# Point mutations in a minibinder against HitA

The target was the HitA protein from Betaproteobacteria: MTDCIFCKIVSKDIPASIVYEDDDMVCFKDINPSAPVHLLLIPKTHFDSLAHAKPEHEALLGKMMMKVPQIAADNGLANGFKTQINTGKGGGQEVFHLHIHILGRPA

The starting design was a 76-residue minibinder: SGEEAEEEALMAAVRLYMKYLPKIKVSDLKYLIRVARKRLRKAKKRGAKARRLIRLLRRFLRRARRVLRRKRRAAQ

The predicted pose of the binder on its target:
């Protein structure tokens, strides 16, 4: 299914301001930031939310969480950042492709 | 300026998103419409300095809403 906008960012069919990419994940700037630095870290593999994670996603989620501090530091947030995952409509999720928000104000 | 660079990047993204609107699922399309409306309100506060962005966002919204209506009718 390729009609998800985050999947299209992964495939490069839709442009984004990519700040980090490897074989497993992509991180890009939110087009409607709620903080001076607001990044979205997404897996290249699609699943809708944290509540839809399966056992095969365990290693991927671990890799993603371990990468967050480096991405934050590389983008001016070495002194601190907020890491947020919104899960489902009730948690404020608007795009149903798992994503980690990285937010902060550079020092 | 950094504001001008951000505006040009947003305009480029909006132009490409318009190209892909028919292929975007309804929930993501609704999200893009919400974002575009918010950015339009911000742009209007800048007035003539953001005239190109305002015009582009209005065009985006017209097309996105038309695509949304078409997808809703097709789902009936």

The site on HitA consisted mostly of loops. It offered hydrophobic side chains at I5, I14, P15, I31 and V95, with acidic ones at D3, D13 and E94. The binder's first helix lay against target residues 13 to 15, the loop after it met target D3 and I5, and its second helix reached from target I5 to I31, N32 and E94.

All structures and changes in binding described here were predicted by computer, and none was measured at the bench. Each step made one mutation in the running best and was compared with it.

## Step 1: I24Q

Binder I24, in the loop between the helices, rested against target I5. Changed to glutamine, it gave a design that ranked worse and was set aside. The variant could not be placed reliably on HitA, perhaps because a polar amide is a poor partner for isoleucine.

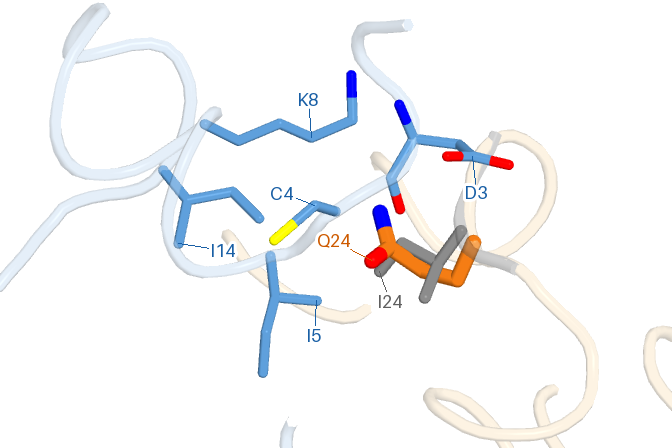
I24Q laid onto the earlier design's pose, with the old side chain in gray, the new one in orange, and target D3, C4, I5, K8 and I14 in blue. Here and below, any dashes link polar atoms that lie close in one sampled model; a bond that most other predictions lack is treated as absent in the text.

## Step 2: Y17M

Methionine replaced Y17, which touched target I14 from the binder's first helix. The variant came out far ahead in the prediction and became the running best. M17 still met I14, while binder L10, I24 and K38 picked up target I31, K8 and N32, respectively. A slimmer, flexible side chain probably let the whole binder settle closer.

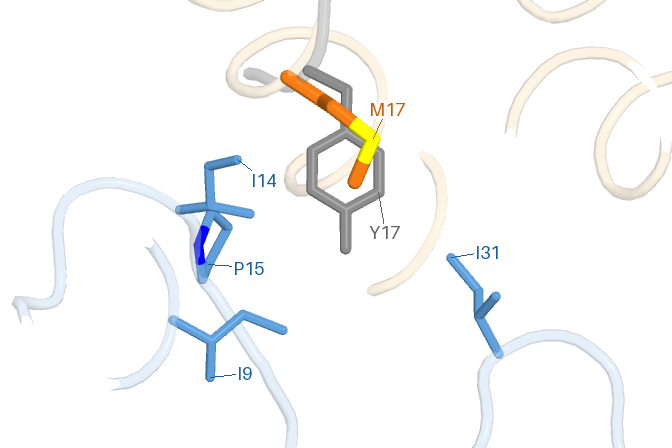
Y17M with target I9, I14, P15 and I31.

## Step 3: V35Q

In the second helix, binder V35 sat against target N32 and was mutated to glutamine. This was predicted to be very harmful. No dependable binding mode emerged, and the position may need a compact, nonpolar side chain.

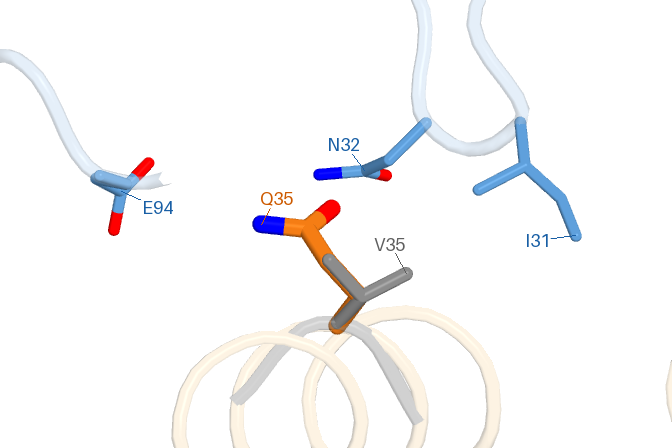
V35Q laid onto the earlier design's pose, beside target I31, N32 and E94.

## Step 4: I24F

Binder I24, now touching both I5 and K8 of the target, was changed to phenylalanine. The design ranked far worse, and its placement was uncertain. Hydrophobicity alone was evidently insufficient, and the ring may have been too large for the space.

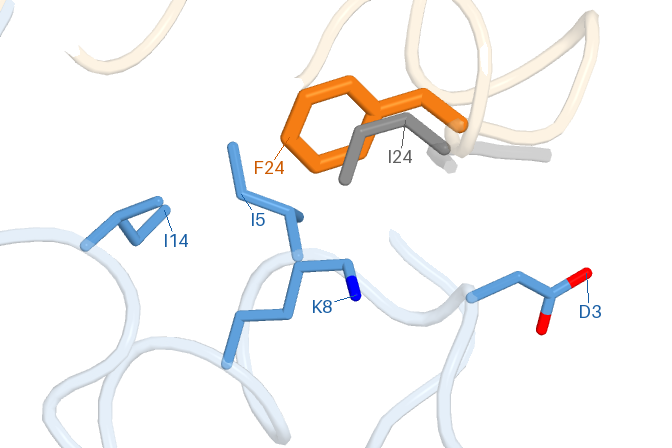
I24F with target D3, I5, K8 and I14.

## Step 5: K25P

Proline went in at binder K25, a loop residue that lay against target D3 and shared a backbone-to-backbone hydrogen bond with it. The mutation was predicted to destabilize the complex severely, leaving no trustworthy arrangement. Proline lacks an amide hydrogen and restricts the backbone, and either property could have broken that pairing.

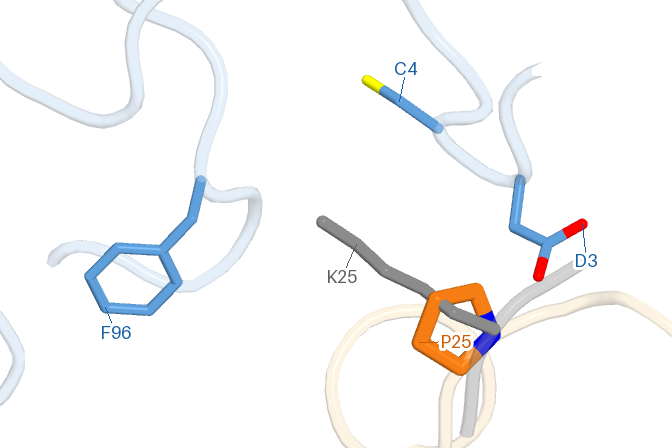
K25P with target D3, C4 and F96.

## Step 6: R39D

Binder R39 hydrogen-bonded to the backbone of target I31 and touched N32. With aspartate there, the design fell far behind in the prediction and could not be positioned with confidence. Aspartate is short and cannot donate a hydrogen bond to a carbonyl, and its charge probably suited this acidic site poorly.

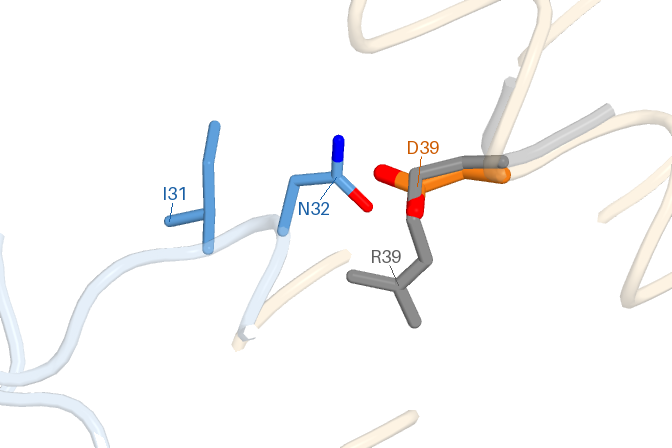
R39D with target I31 and N32.

## Step 7: L32A

Binder L32, which met target I5 from the second helix, was trimmed to alanine. This ranked far worse. A32 only grazed I5 and the binder shifted, so that its Y31 left target I5, and its V35 and K38 left target N32. Leucine's bulk seems to have kept the helix seated.

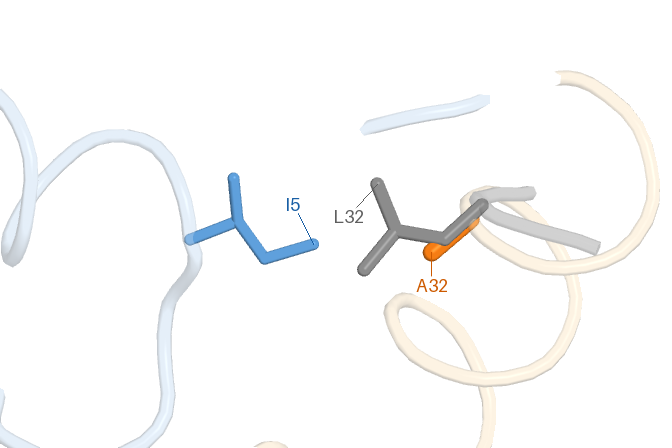
L32A with target I5.

## Step 8: Y31L

Leucine replaced binder Y31, whose side chain spanned target I5, E94 and V95. The change was predicted to be strongly harmful, and no reliable complex was obtained. Leucine presumably could not bridge these separate parts of HitA as the broad ring had.

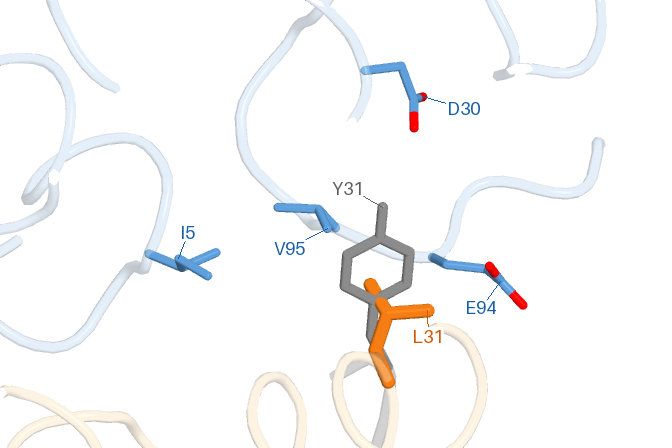
Y31L with target I5, D30, E94 and V95.

## Step 9: R34A

Binder R34, salt-bridged to target E94, was cut back to alanine. The variant came out behind in the prediction. A34 made no persistent contact with HitA, so the missing charge pair was the likely cost.

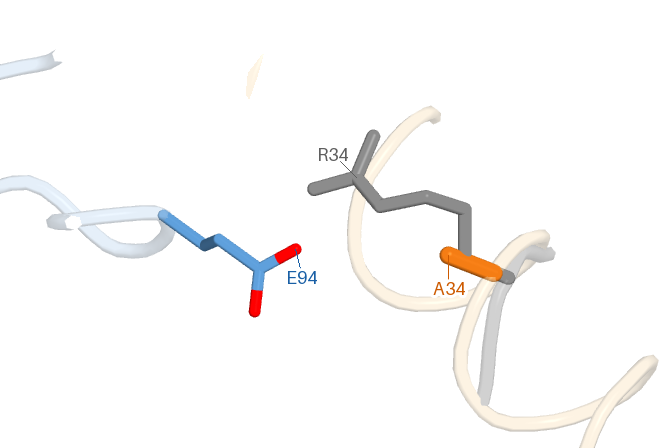
R34A with target E94.

## Step 10: I24Q

Glutamine was tried at binder position 24 again, now in the design carrying M17, where the isoleucine touched target I5 and K8. It ranked far worse, again without a well-defined placement. Together with the phenylalanine result, this suggested a need for a medium-sized aliphatic residue. The running best still carried only Y17M.

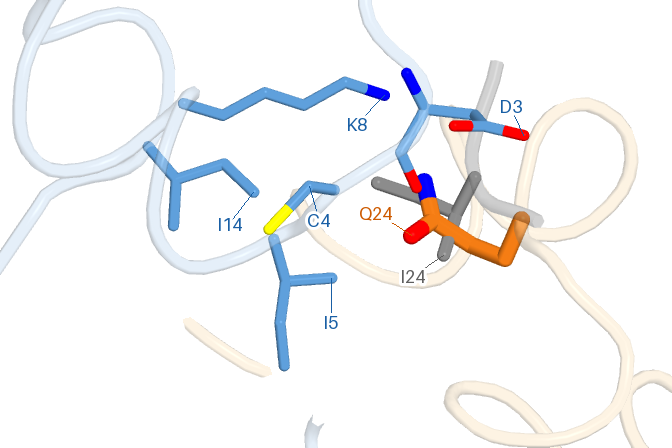
I24Q with target D3, C4, I5, K8 and I14.

## Step 11: L16A

In the first helix, binder L16 leaned on target P15 and was shortened to alanine. The mutation was predicted to be helpful and was carried forward. A16 still reached P15, while binder Y20 gained target K8 and binder V35 regained target I31. A methyl group apparently sufficed against the proline ring and may have allowed a closer approach.

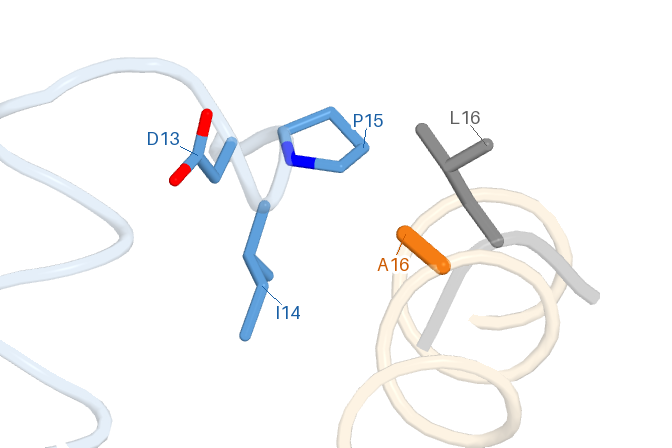
L16A with target D13, I14 and P15.

## Step 12: D28Y

Binder D28, in the second helix, touched target I5 and hydrogen-bonded to its backbone. Tyrosine in its place was predicted to destabilize the complex greatly. Y28 instead contacted target V95 and hydrogen-bonded to the backbone of target F96. Meanwhile binder K25 lost its backbone bond to target D3, and binder Y20 and Y31 lost target D13 and I5, respectively. The new contacts apparently could not make up for disturbing the anchor around I5.

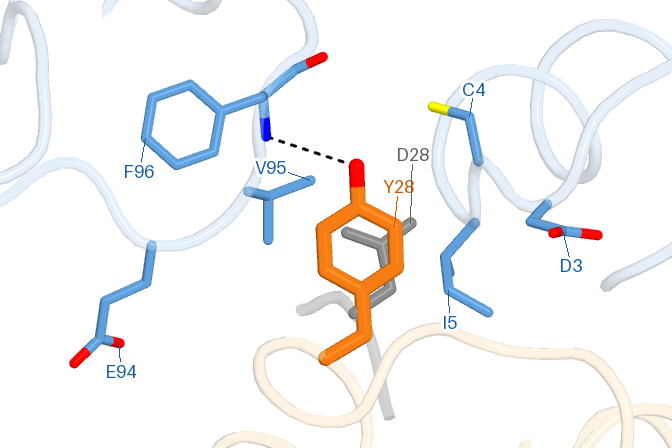
D28Y with target D3, C4, I5, E94, V95 and F96.

## Step 13: Y20L

Leucine replaced Y20 of the binder's first helix, which lay across target K8, D13 and I14. The design ranked better and became the running best. L20 kept D13 and I14 but gave up K8, so the contacts did not explain the gain. A smaller aliphatic group may simply have fitted more easily beside I14.

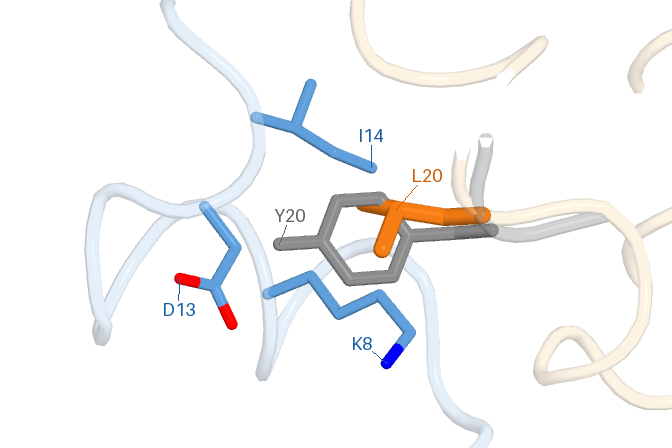
Y20L with target K8, D13 and I14.

## Step 14: D28S

Binder D28, still resting on target I5 and bonded to its backbone, was changed to serine. This was predicted to be harmful. S28 lacked the hydrogen bond and scarcely reached I5, while binder Y31 lost target I5 and binder R39 lost target N32. With both a larger and a smaller residue faring worse, aspartate's reach and carboxylate seemed well matched to that backbone.

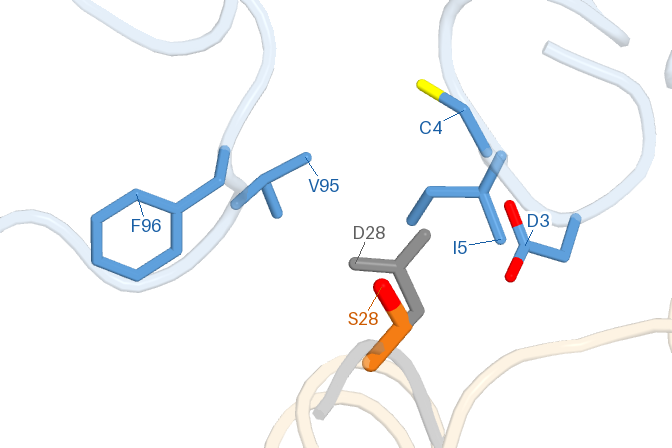
D28S with target D3, C4, I5, V95 and F96.

## Step 15: L32I

Binder L32, in contact with target I5, was exchanged for its isomer isoleucine. The ranking was about the same, and leucine stayed. I32 only brushed I5, and binder R39 lost target N32. Since alanine had also loosened the I5 contact but fared far worse, hydrophobic bulk here may matter more than that particular contact.

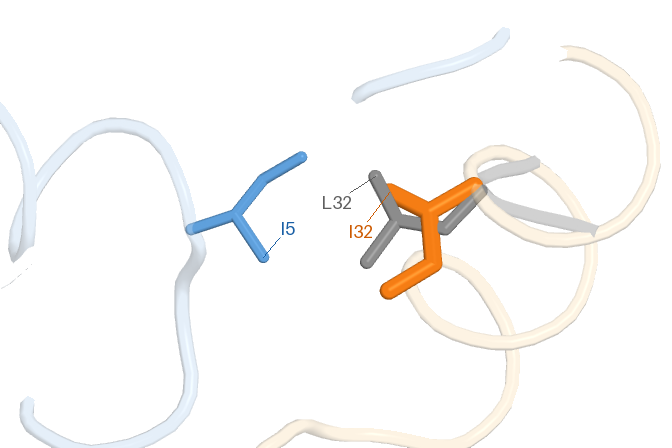
L32I with target I5.

## Step 16: Y31L

Leucine was tried again at binder Y31, which still spanned target I5, E94 and V95 in the design now carrying A16 and L20. The variant ranked worse. L31 retained only E94, and at target N32, binder K38 gained contact as R39 lost it. This supported the idea that the ring was needed to reach the hydrophobic residues.

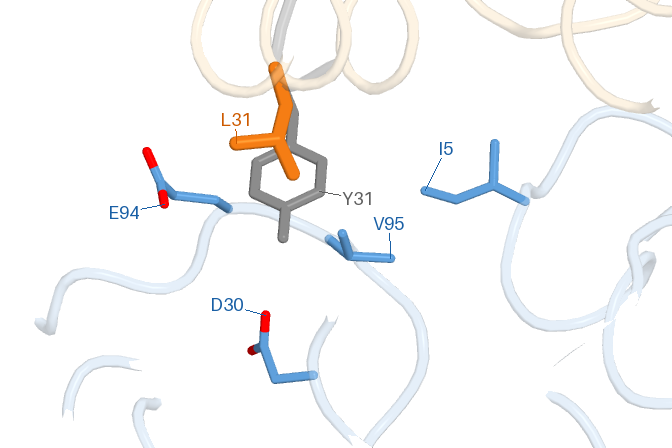
Y31L beside target I5, D30, E94 and V95.

## Step 17: K25A

Alanine replaced binder K25, which touched target D3 and paired with its backbone. The mutation was predicted to be harmless but brought no clear gain, so lysine was retained. A25 preserved both the contact and the hydrogen bond. Set beside the proline result, this suggested that the position worked through its main chain.

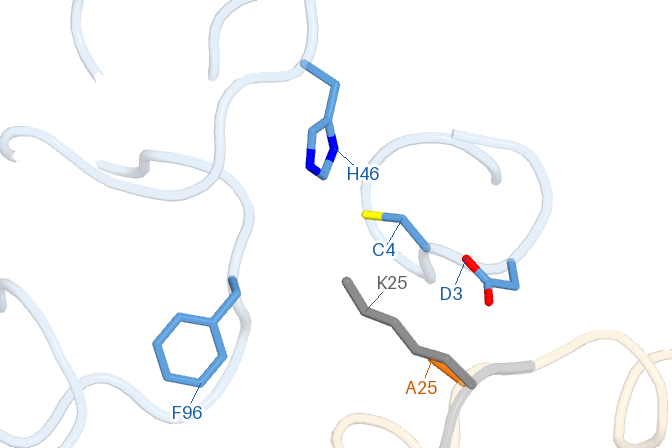
K25A with target D3, C4, H46 and F96.

## Step 18: A16Y

Binder A16, against target P15, was enlarged to tyrosine. The design came out far behind in the prediction. Y16 still met P15 and binder K25 gained target C4, but binder L20 lost target D13. The ring probably propped the first helix away, consistent with alanine having outranked leucine.

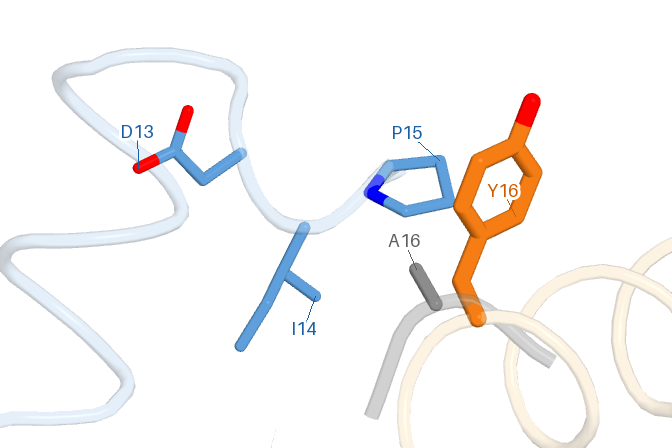
A16Y with target D13, I14 and P15.

## The design with L16A, Y17M and Y20L

The best design overall carried these three first-helix mutations and ranked far better than the start: SGEEAEEEALMAAVRAMMKLLPKIKVSDLKYLIRVARKRLRKAKKRGAKARRLIRLLRRFLRRARRVLRRKRRAAQ

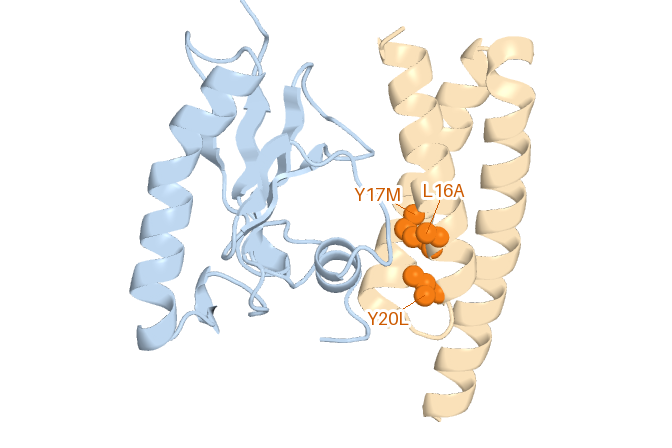
The final complex, with HitA in pale blue, the binder in pale orange, and the side chains changed by L16A, Y17M and Y20L as orange spheres.

## What HitA wants from a binder

Against target D13, I14 and P15, the predictions favored modest nonpolar side chains: alanine at binder position 16, methionine at 17 and leucine at 20. Tyrosine ranked worse at each.

Around target D3 and I5, they favored isoleucine at binder position 24, a residue at 25 able to pair through its backbone, aspartate at 28 to bond with the target's main chain, and leucine or isoleucine at 32. Along the rest of the second helix, they favored tyrosine at 31 to span target I5, E94 and V95, arginine at 34 to pair with E94, valine at 35 beside I31 and N32, and arginine at 39 to reach the I31 backbone.

The binder changes they counted against were glutamine or phenylalanine at 24, proline at 25, tyrosine or serine at 28, smaller side chains at 31, 32 or 34, glutamine at 35 and a charge reversal at 39.